The target was the transcriptional repressor NrdR from Thermoanaerobacter sp.

Target sequence: MKCPYCGYPDSKVIDSRPTDDNTSIRRRRECLKCGKRFTTYEKVEQLPILVIKKDNRREVYDRDKILKGMIKACEKRPVPIKVLEEITDEIDKRIINSMEREITSTEIGEMVMEKLKNVDEVAYVRFASVYRQFKDINTFMDELKKLLKESETKKENA

Starting minibinder, 71 residues: HYSPEENRLFELDRQMMRNGQKVVEQMRKVERAGGSSKAPEYKRQLRRKDKKLKRIAKKYLKLFEKLEREQ

Modelled complex:
């Protein structure tokens, strides 16, 4: 690592410890040329992710919007908030771990619908109405019938 | 607290799910009847239930779109 005092490209680590919050590794370094000491922090790289809307506008990715959308879809439904938080965490991890800088709102919506389909049929339909913006009544009715056929023999929801 | 229009949307949702289940059940009756003498009556019942479901679904989507524009 380059010395901030003399510019020499090499230094040695003389101490490494996690920070108090365990999010970084604090390292004490000594320049191999001038001998001056300095501190560096090693962190997990976090880049802003942009959500590309259907009209090509870009918004900063915000996991809380996913959660709020599912809460709205589950209004008056017997779905615990904890289940929705767990789904949000899973989707958030998938988005972050992709290492992509951009993701479409359509891709996010499909991830949510995949999860809701197995949680609550009504919430799934409500959410799909927001994200697929059905313009053709026959297409909407076909999707509804398909969902209801697949779910008739389900035992339990989580 | 929900607005009267939001509460109406929830009611349409419940009606749509209930009537959709009836349509699916009727589709199975038609399928099981095959070419039997019962098939024409089951098909007439299916058409009636499908038309009712379609009316409910149209109301749902229209109200849903209205509420989306107002947000």
């Amino acid at each position: 690592m380059k010395c901030p005092y003399c510019g020499y490209p090499d230094s040695k680590v003389i101490d490494s410890r996690p920070t108090d919050d365990n999010t970084s590794i604090r390292r004490r370094r000594e320049c191999l040329k001038c001998g001056k000491r300095f501190t560096t922090y090693e962190k997990v790289e976090q880049l802003p992710i942009l959500v590309i809307k259907k009209d090509n506008r870009r918004e900063v990715y915000d996991r809380d919007k996913i959660l709020k959308g599912m809460i709205k879809a589950c209004e008056k439904r017997p779905v615990p908030i904890k289940v929705l938080e767990e789904i949000t965490d899973e989707i958030d991890k998938r988005i972050i771990n992709s290492m992509e800088r951009e993701i479409t709102s359509t891709e996010i919506g499909e991830m949510v619908m995949e999860k809701l389909k197995n949680v609550d049929e009504v919430a799934y339909v409500r959410f799909a109405s927001v994200y697929r913006q059905f313009k053709d009544i026959n297409t909407f009715m076909d999707e509804l019938k398909k969902l209801l056929k697949e779910s008739e023999t389900k035992k339990e929801n989580a | 607290h929900y607005s009267p229009e939001e509460n109406r949307l929830f009611e349409l949702d419940r009606q749509m799910m209930r009537n959709g289940q009836k349509v699916v059940e009727q589709m199975r009756k038609v399928e099981r009847a095959g070419g039997s003498s019962k098939a024409p009556e089951y098909k007439r019942q299916l058409r009636r239930k499908d038309k009712k479901l379609k009316r409910i679904a149209k109301k749902y989507l229209k109200l849903f779109e209205k509420l989306e524009r107002e947000q």

No experiment stands behind the structures or binding outcomes described here; all were computed predictions.

With D50L, the predicted complex seemed far more loosely bound than that of the starting design, which remained the incumbent (the best design so far). Asp50, on the binder's second helix, had formed a salt bridge with the target's Lys145. Leucine could not pair with that charge, and the candidate had no reliable placement on the target, which suggested that the bridge helped to position the helix.

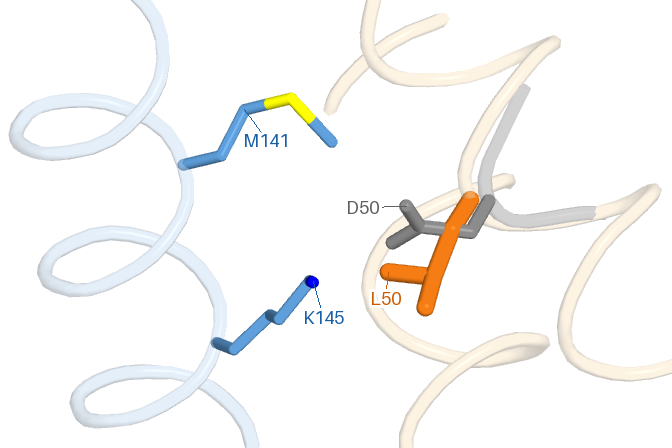
D50L laid onto the incumbent's pose, with the old side chain in gray, the new one in orange, and target Met141 and Lys145 in blue. The close-ups each come from a single predicted structure, whose polar contacts are dashed; the description keeps to bonds found in a majority of the models.

N7V versus the incumbent in predicted binding: a large advantage to the incumbent. Asn7, early in the binder's first helix, had hydrogen-bonded to target Lys76, and with valine the binding mode became uncertain. The lost bond was not necessarily the cause, since valine branches close to the backbone and may have suited this helical site poorly.

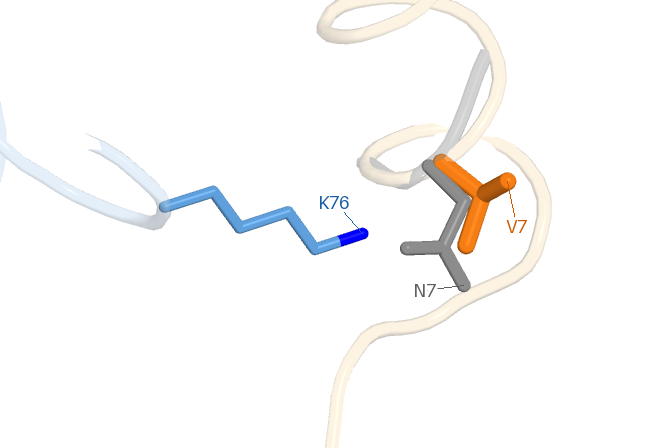
N7V overlaid on the incumbent's pose, beside target Lys76.

K58N was predicted to render the binder far less potent at binding the target. Lys58 in the second helix had rested against target Ile137, whereas the asparagine candidate found no convincing pose. Lysine carries a long hydrocarbon stem beneath its charge, and a short polar amide probably could not cover the isoleucine in the same way.

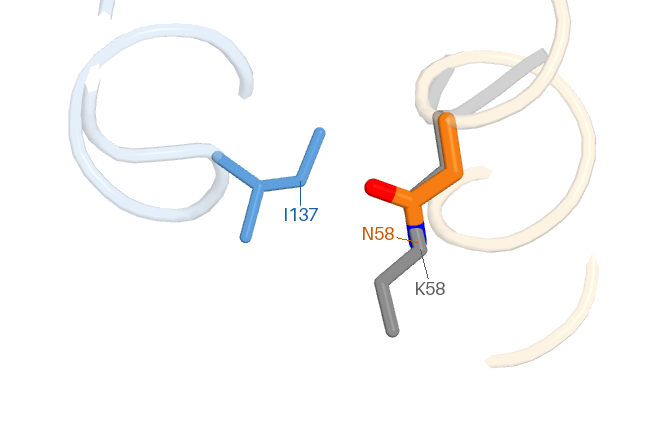
K58N superimposed on the incumbent's pose, with target Ile137.

The Y60T candidate was compared with the incumbent, and its computed binding was judged far worse. Tyr60 in the second helix had packed against target Phe140. Threonine left the binder without a dependable placement, plausibly because so small a side chain could not replace the contact between aromatic rings.

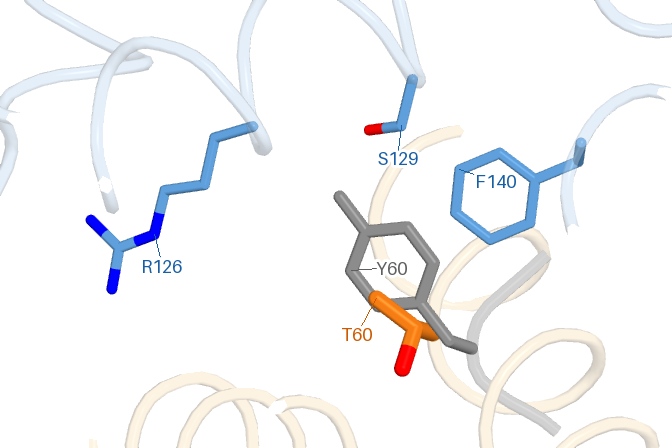
Y60T with target Arg126, Ser129 and Phe140.

When M27E was put into the binder, predicted affinity held, and the change was not kept. Met27 in the first helix had lain against target Lys149; glutamate formed salt bridges with both Lys145 and Lys149. Elsewhere, binder Gln21 traded its packing on target Leu148 for a hydrogen bond to Glu152, binder Tyr60 reached target Val125, and binder Phe10 lost target Glu75. The new bridges brought no net benefit, perhaps because water competes well for exposed charges.

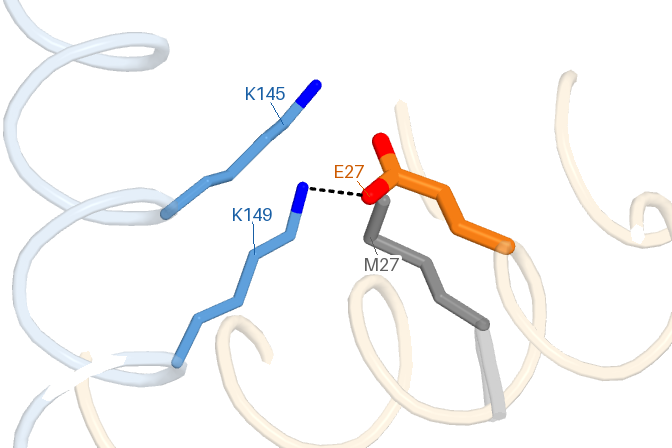
M27E with target Lys145 and Lys149.

With M27Q, the modelled complex seemed about as tightly bound, and the incumbent stayed. Glutamine only grazed target Lys145 and Lys149. Giving up the methionine's packing at no evident cost implied that binder position 27 contributed little.

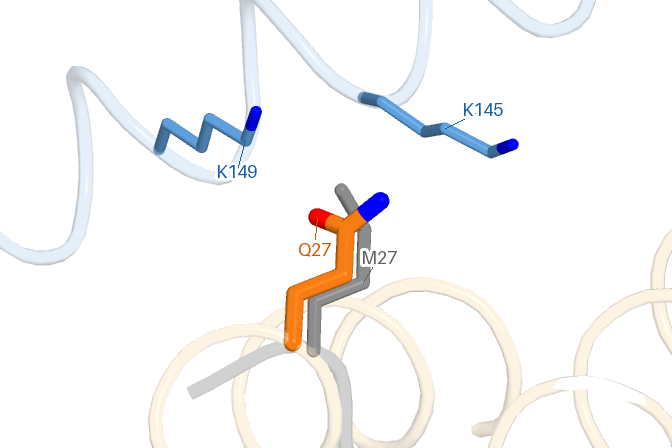
M27Q beside target Lys145 and Lys149.

L61F against the incumbent: the predicted advantage went to the incumbent, by a wide margin. Leu61 in the second helix had sat against target Phe140, and the phenylalanine candidate could not be placed with confidence. Both side chains are hydrophobic, so the likely difficulty was fitting a larger, rigid ring into the leucine's space.

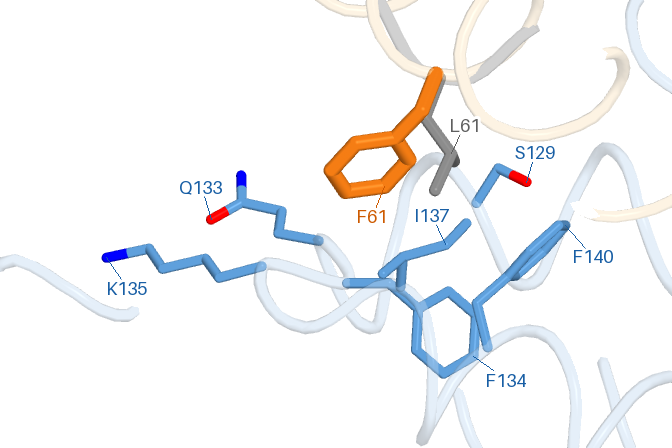
L61F laid onto the incumbent's pose, among target Ser129, Gln133, Phe134, Lys135, Ile137 and Phe140.

Q21R was predicted to make the binder more potent at binding the target, and this candidate became the incumbent. Gln21 in the first helix had packed against target Leu148. Arginine kept that contact and added a salt bridge to target Glu121, while binder Met17 also gained contact with Leu148. A long stem ending in a positive charge apparently served both the leucine and the glutamate, enough to outweigh the nearby like charge of target Lys155.

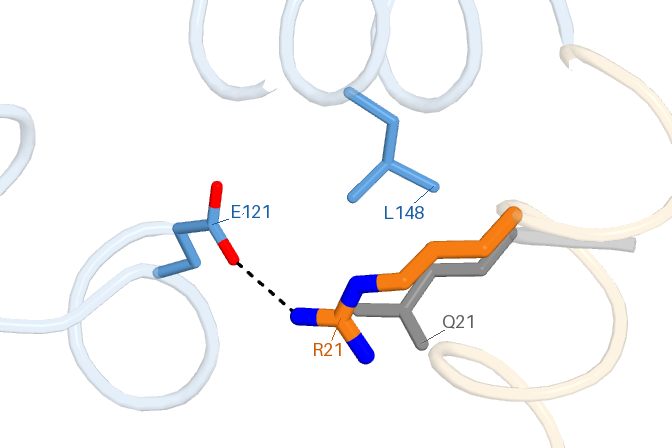
Q21R with target Glu121 and Leu148.

The G20Y candidate was set against the new incumbent, and its predicted binding was judged far worse. Gly20 in the first helix had made only glancing contact with target Leu148, and with tyrosine no trustworthy pose emerged. The absence of a side chain probably let the binder and target helices approach closely, leaving no room for a ring.

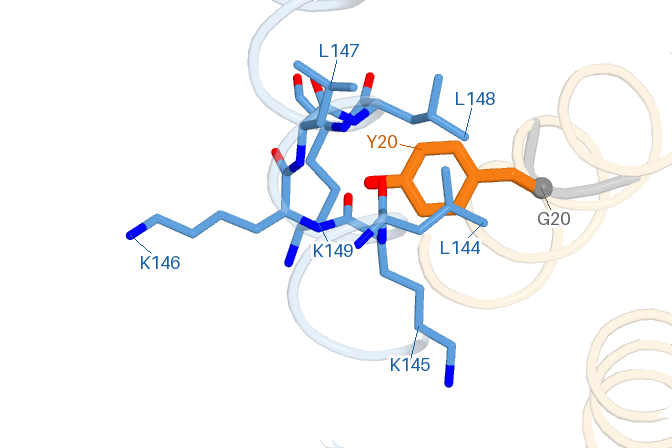
G20Y overlaid on the incumbent's pose, with the target stretch from Leu144 to Lys149.

When M27W went into the binder, computed affinity held, and methionine was retained. In this incumbent, Met27 only brushed target Lys145 and Lys149. Tryptophan packed against Lys149, but binder Met17, Val23 and Arg28 lost their respective contacts with target Leu148, Lys145 and Glu156. The local gain may have been offset by those losses.

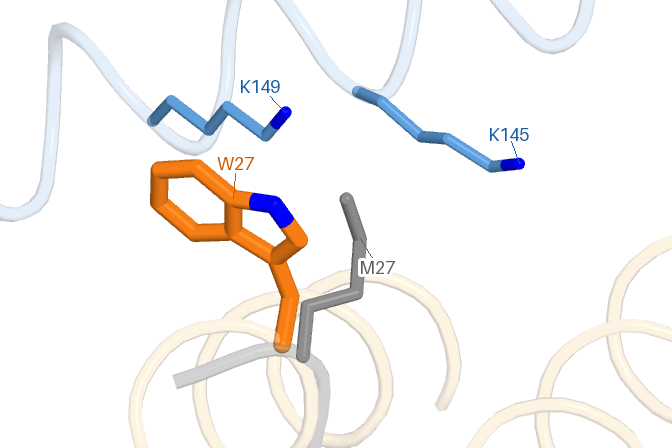
M27W with target Lys145 and Lys149.

With M16H, the predicted complex seemed far more loosely bound, and the change was dropped. Met16 in the first helix had nestled against target Phe140 and Leu144; with histidine, the binder's placement was uncertain. This hydrophobic patch presumably suited a flexible, nonpolar chain much better than a polar ring.

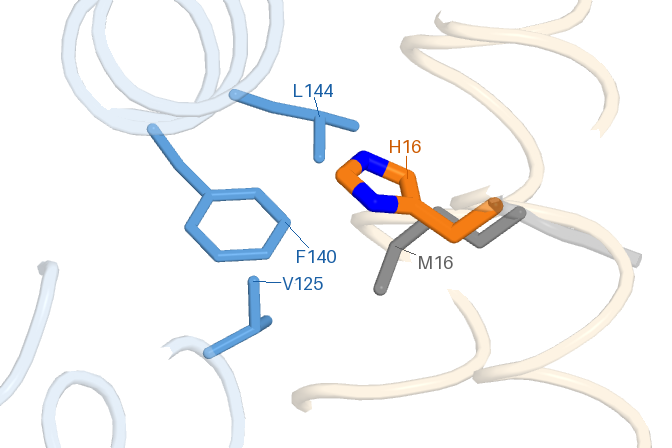
M16H superimposed on the incumbent's pose, with target Val125, Phe140 and Leu144.

E65Y versus the incumbent in predicted binding: advantage to the candidate, which was carried forward with Q21R. Glu65 in the second helix had made no lasting contact with the target. Tyrosine hydrogen-bonded to the backbone of target Ser129 and Phe134 and packed against Ser129 and Gln133. Binder Tyr60 also gained contact with target Val125, although binder Glu68 lost its salt bridge to target Lys72. A ring tipped with a hydroxyl seemed well matched to this junction of helix and loop, where backbone groups can be free to take a partner.

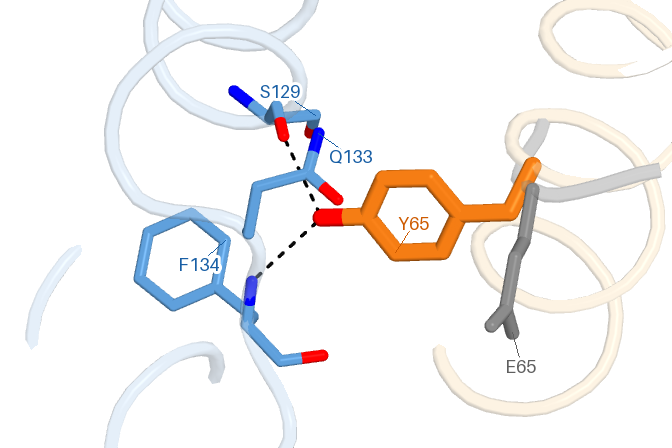
E65Y with target Ser129, Gln133 and Phe134.

K58R was expected to leave the binder about equally potent at binding the target, and it was not adopted. Arginine leaned on target Ile137 as lysine had, while binder Val23 lost contact with target Lys145. Taken with K58N, this suggested that position 58 needed a long side chain, though the role of the positive charge remained untested on its own.

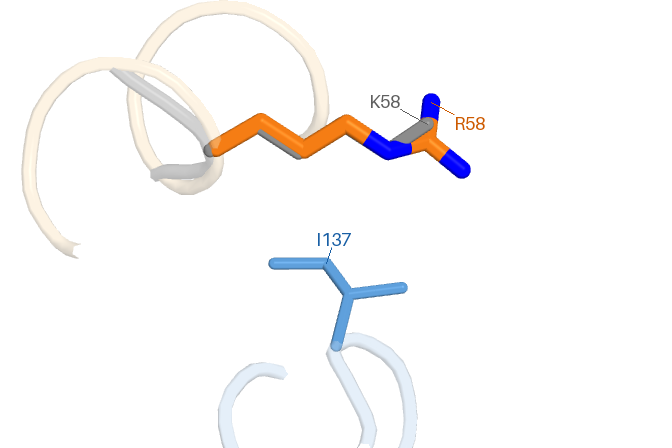
K58R beside target Ile137.

The Y65S candidate was weighed against the incumbent, and its modelled binding was judged worse, so Tyr65 stayed. Serine kept neither the hydrogen bonds to the target backbone nor the packing on target Ser129 and Gln133, and binder Arg28 lost its salt bridge to target Glu156. A hydroxyl apparently needed the ring's reach. The result also argued that E65Y had done more than remove a negative charge.

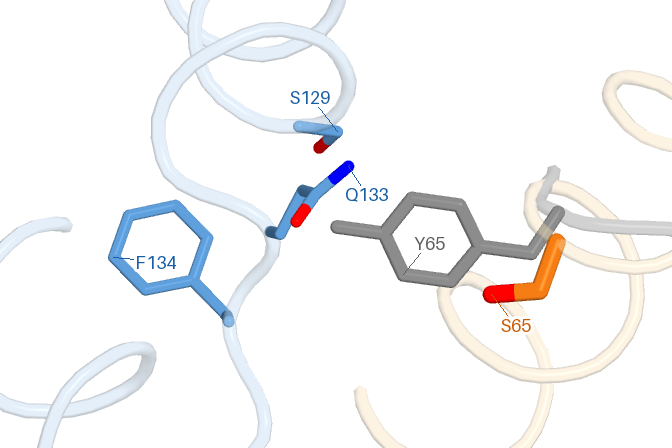
Y65S with target Ser129, Gln133 and Phe134.

When F64Y was introduced, predicted affinity fell sharply, and the incumbent stood. Phe64 in the second helix had packed against target Arg126, Ser129 and Val130. Tyrosine preserved all of this and added a hydrogen bond to the backbone of Arg126, so the contacts did not explain the fall. A cost for burying the hydroxyl was one possibility.

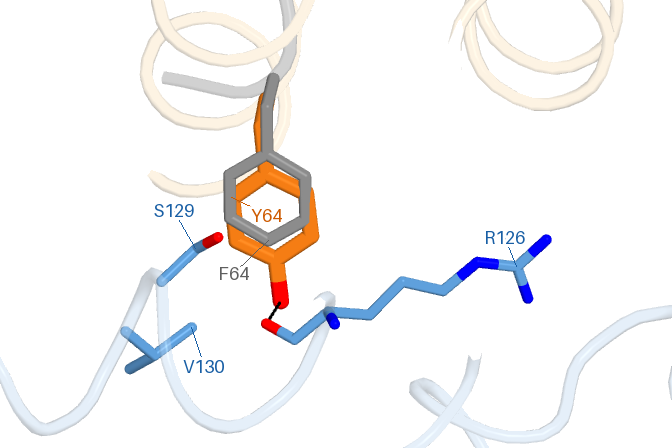
F64Y with target Arg126, Ser129 and Val130.

With Y60W, the modelled complex seemed more tightly bound, and the candidate took over as incumbent. Binder Tyr60 had contacted target Val125 and Phe140; tryptophan kept both and extended to Arg126 and Ser129. Binder Glu68 regained its salt bridge to target Lys72, while binder Glu6 came near the like charge of target Glu75. Together with Y60T, the result pointed to a broad surface that rewarded a large aromatic side chain.

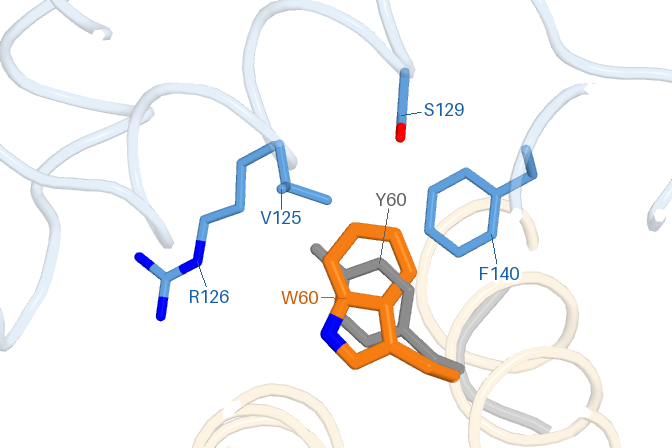
Y60W with target Val125, Arg126, Ser129 and Phe140.

N7Y against the incumbent in predicted binding: a tie, so asparagine remained. By this stage binder Asn7 scarcely reached target Lys76, and tyrosine made no persistent contact. A hydrogen bond here was evidently dispensable in this background. The earlier N7V result may therefore have reflected valine's shape, or a starting interface that was more easily disturbed.

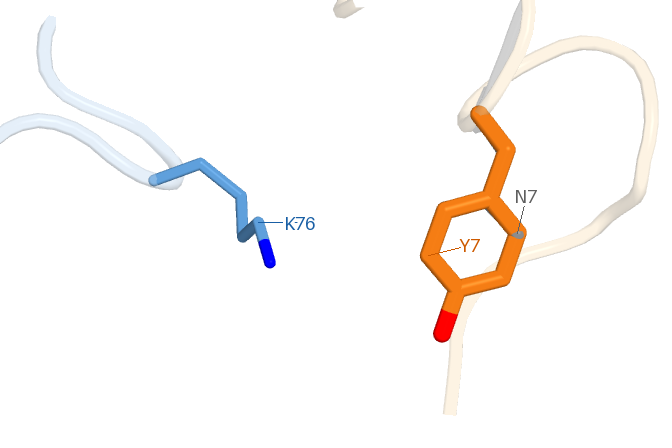
N7Y with target Lys76.

E68I was predicted to leave the binder about equally potent at binding the target, and it was set aside. Glu68, near the end of the second helix, had formed a salt bridge with target Lys72, whereas isoleucine merely skimmed target Val130. The bridge seemed to be worth little, consistent with its loss having been tolerated in the E65Y candidate.

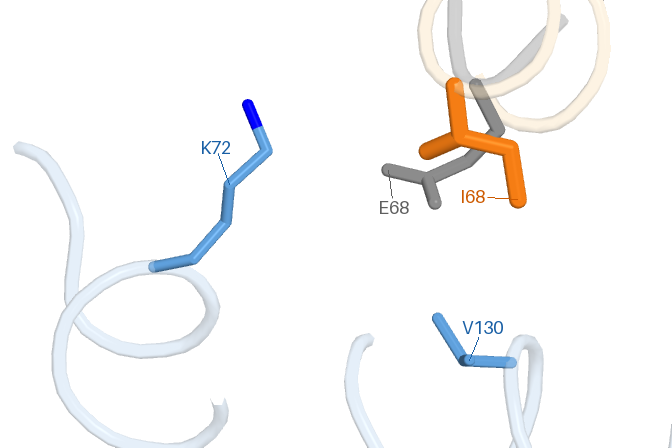
E68I with target Lys72 and Val130.

The best design overall was Q21R+Y60W+E65Y. Its predicted binding was far better than that of the start, and its interface was modelled with confidence.

Final sequence: HYSPEENRLFELDRQMMRNGRKVVEQMRKVERAGGSSKAPEYKRQLRRKDKKLKRIAKKWLKLFYKLEREQ

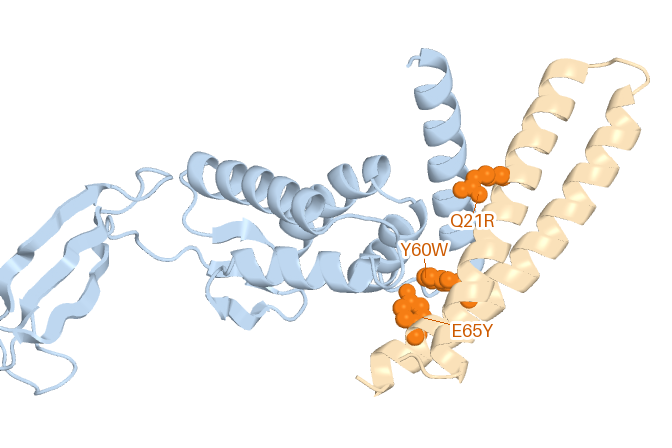
The whole final complex, with the target in pale blue, the binder in pale orange, and the side chains that differ from the start as orange spheres.

The predictions favored a binder that covered the target's hydrophobic face around Ile137, Phe140, Met141 and Leu144 with closely fitted side chains. On the binder, that meant flexible, nonpolar Met16, a large aromatic ring at 60, leucine at 61 and a long lysine or arginine at 58, with Phe64 continuing the packing toward target Val130 and Gly20 apparently leaving room for close approach. Binder Met17, Leu53, Lys54 and Ala57 also lined this face, and Asp13 paired with target Arg126, but none of these was varied.

Around that core, the predictions favored Asp50 opposite target Lys145, Arg21 reaching target Glu121 while resting on Leu148, and Tyr65 bonding to the target backbone at Ser129 and Phe134. Binder positions 27 and 68 tolerated the changes tried, whether or not a salt bridge resulted. The changes to avoid were added bulk at 20 or 61, a polar ring at 16, a hydroxyl on the ring at 64, short side chains at 58, 60 or 65, a hydrophobic replacement for the acid at 50 and, at least in the starting design, valine at 7.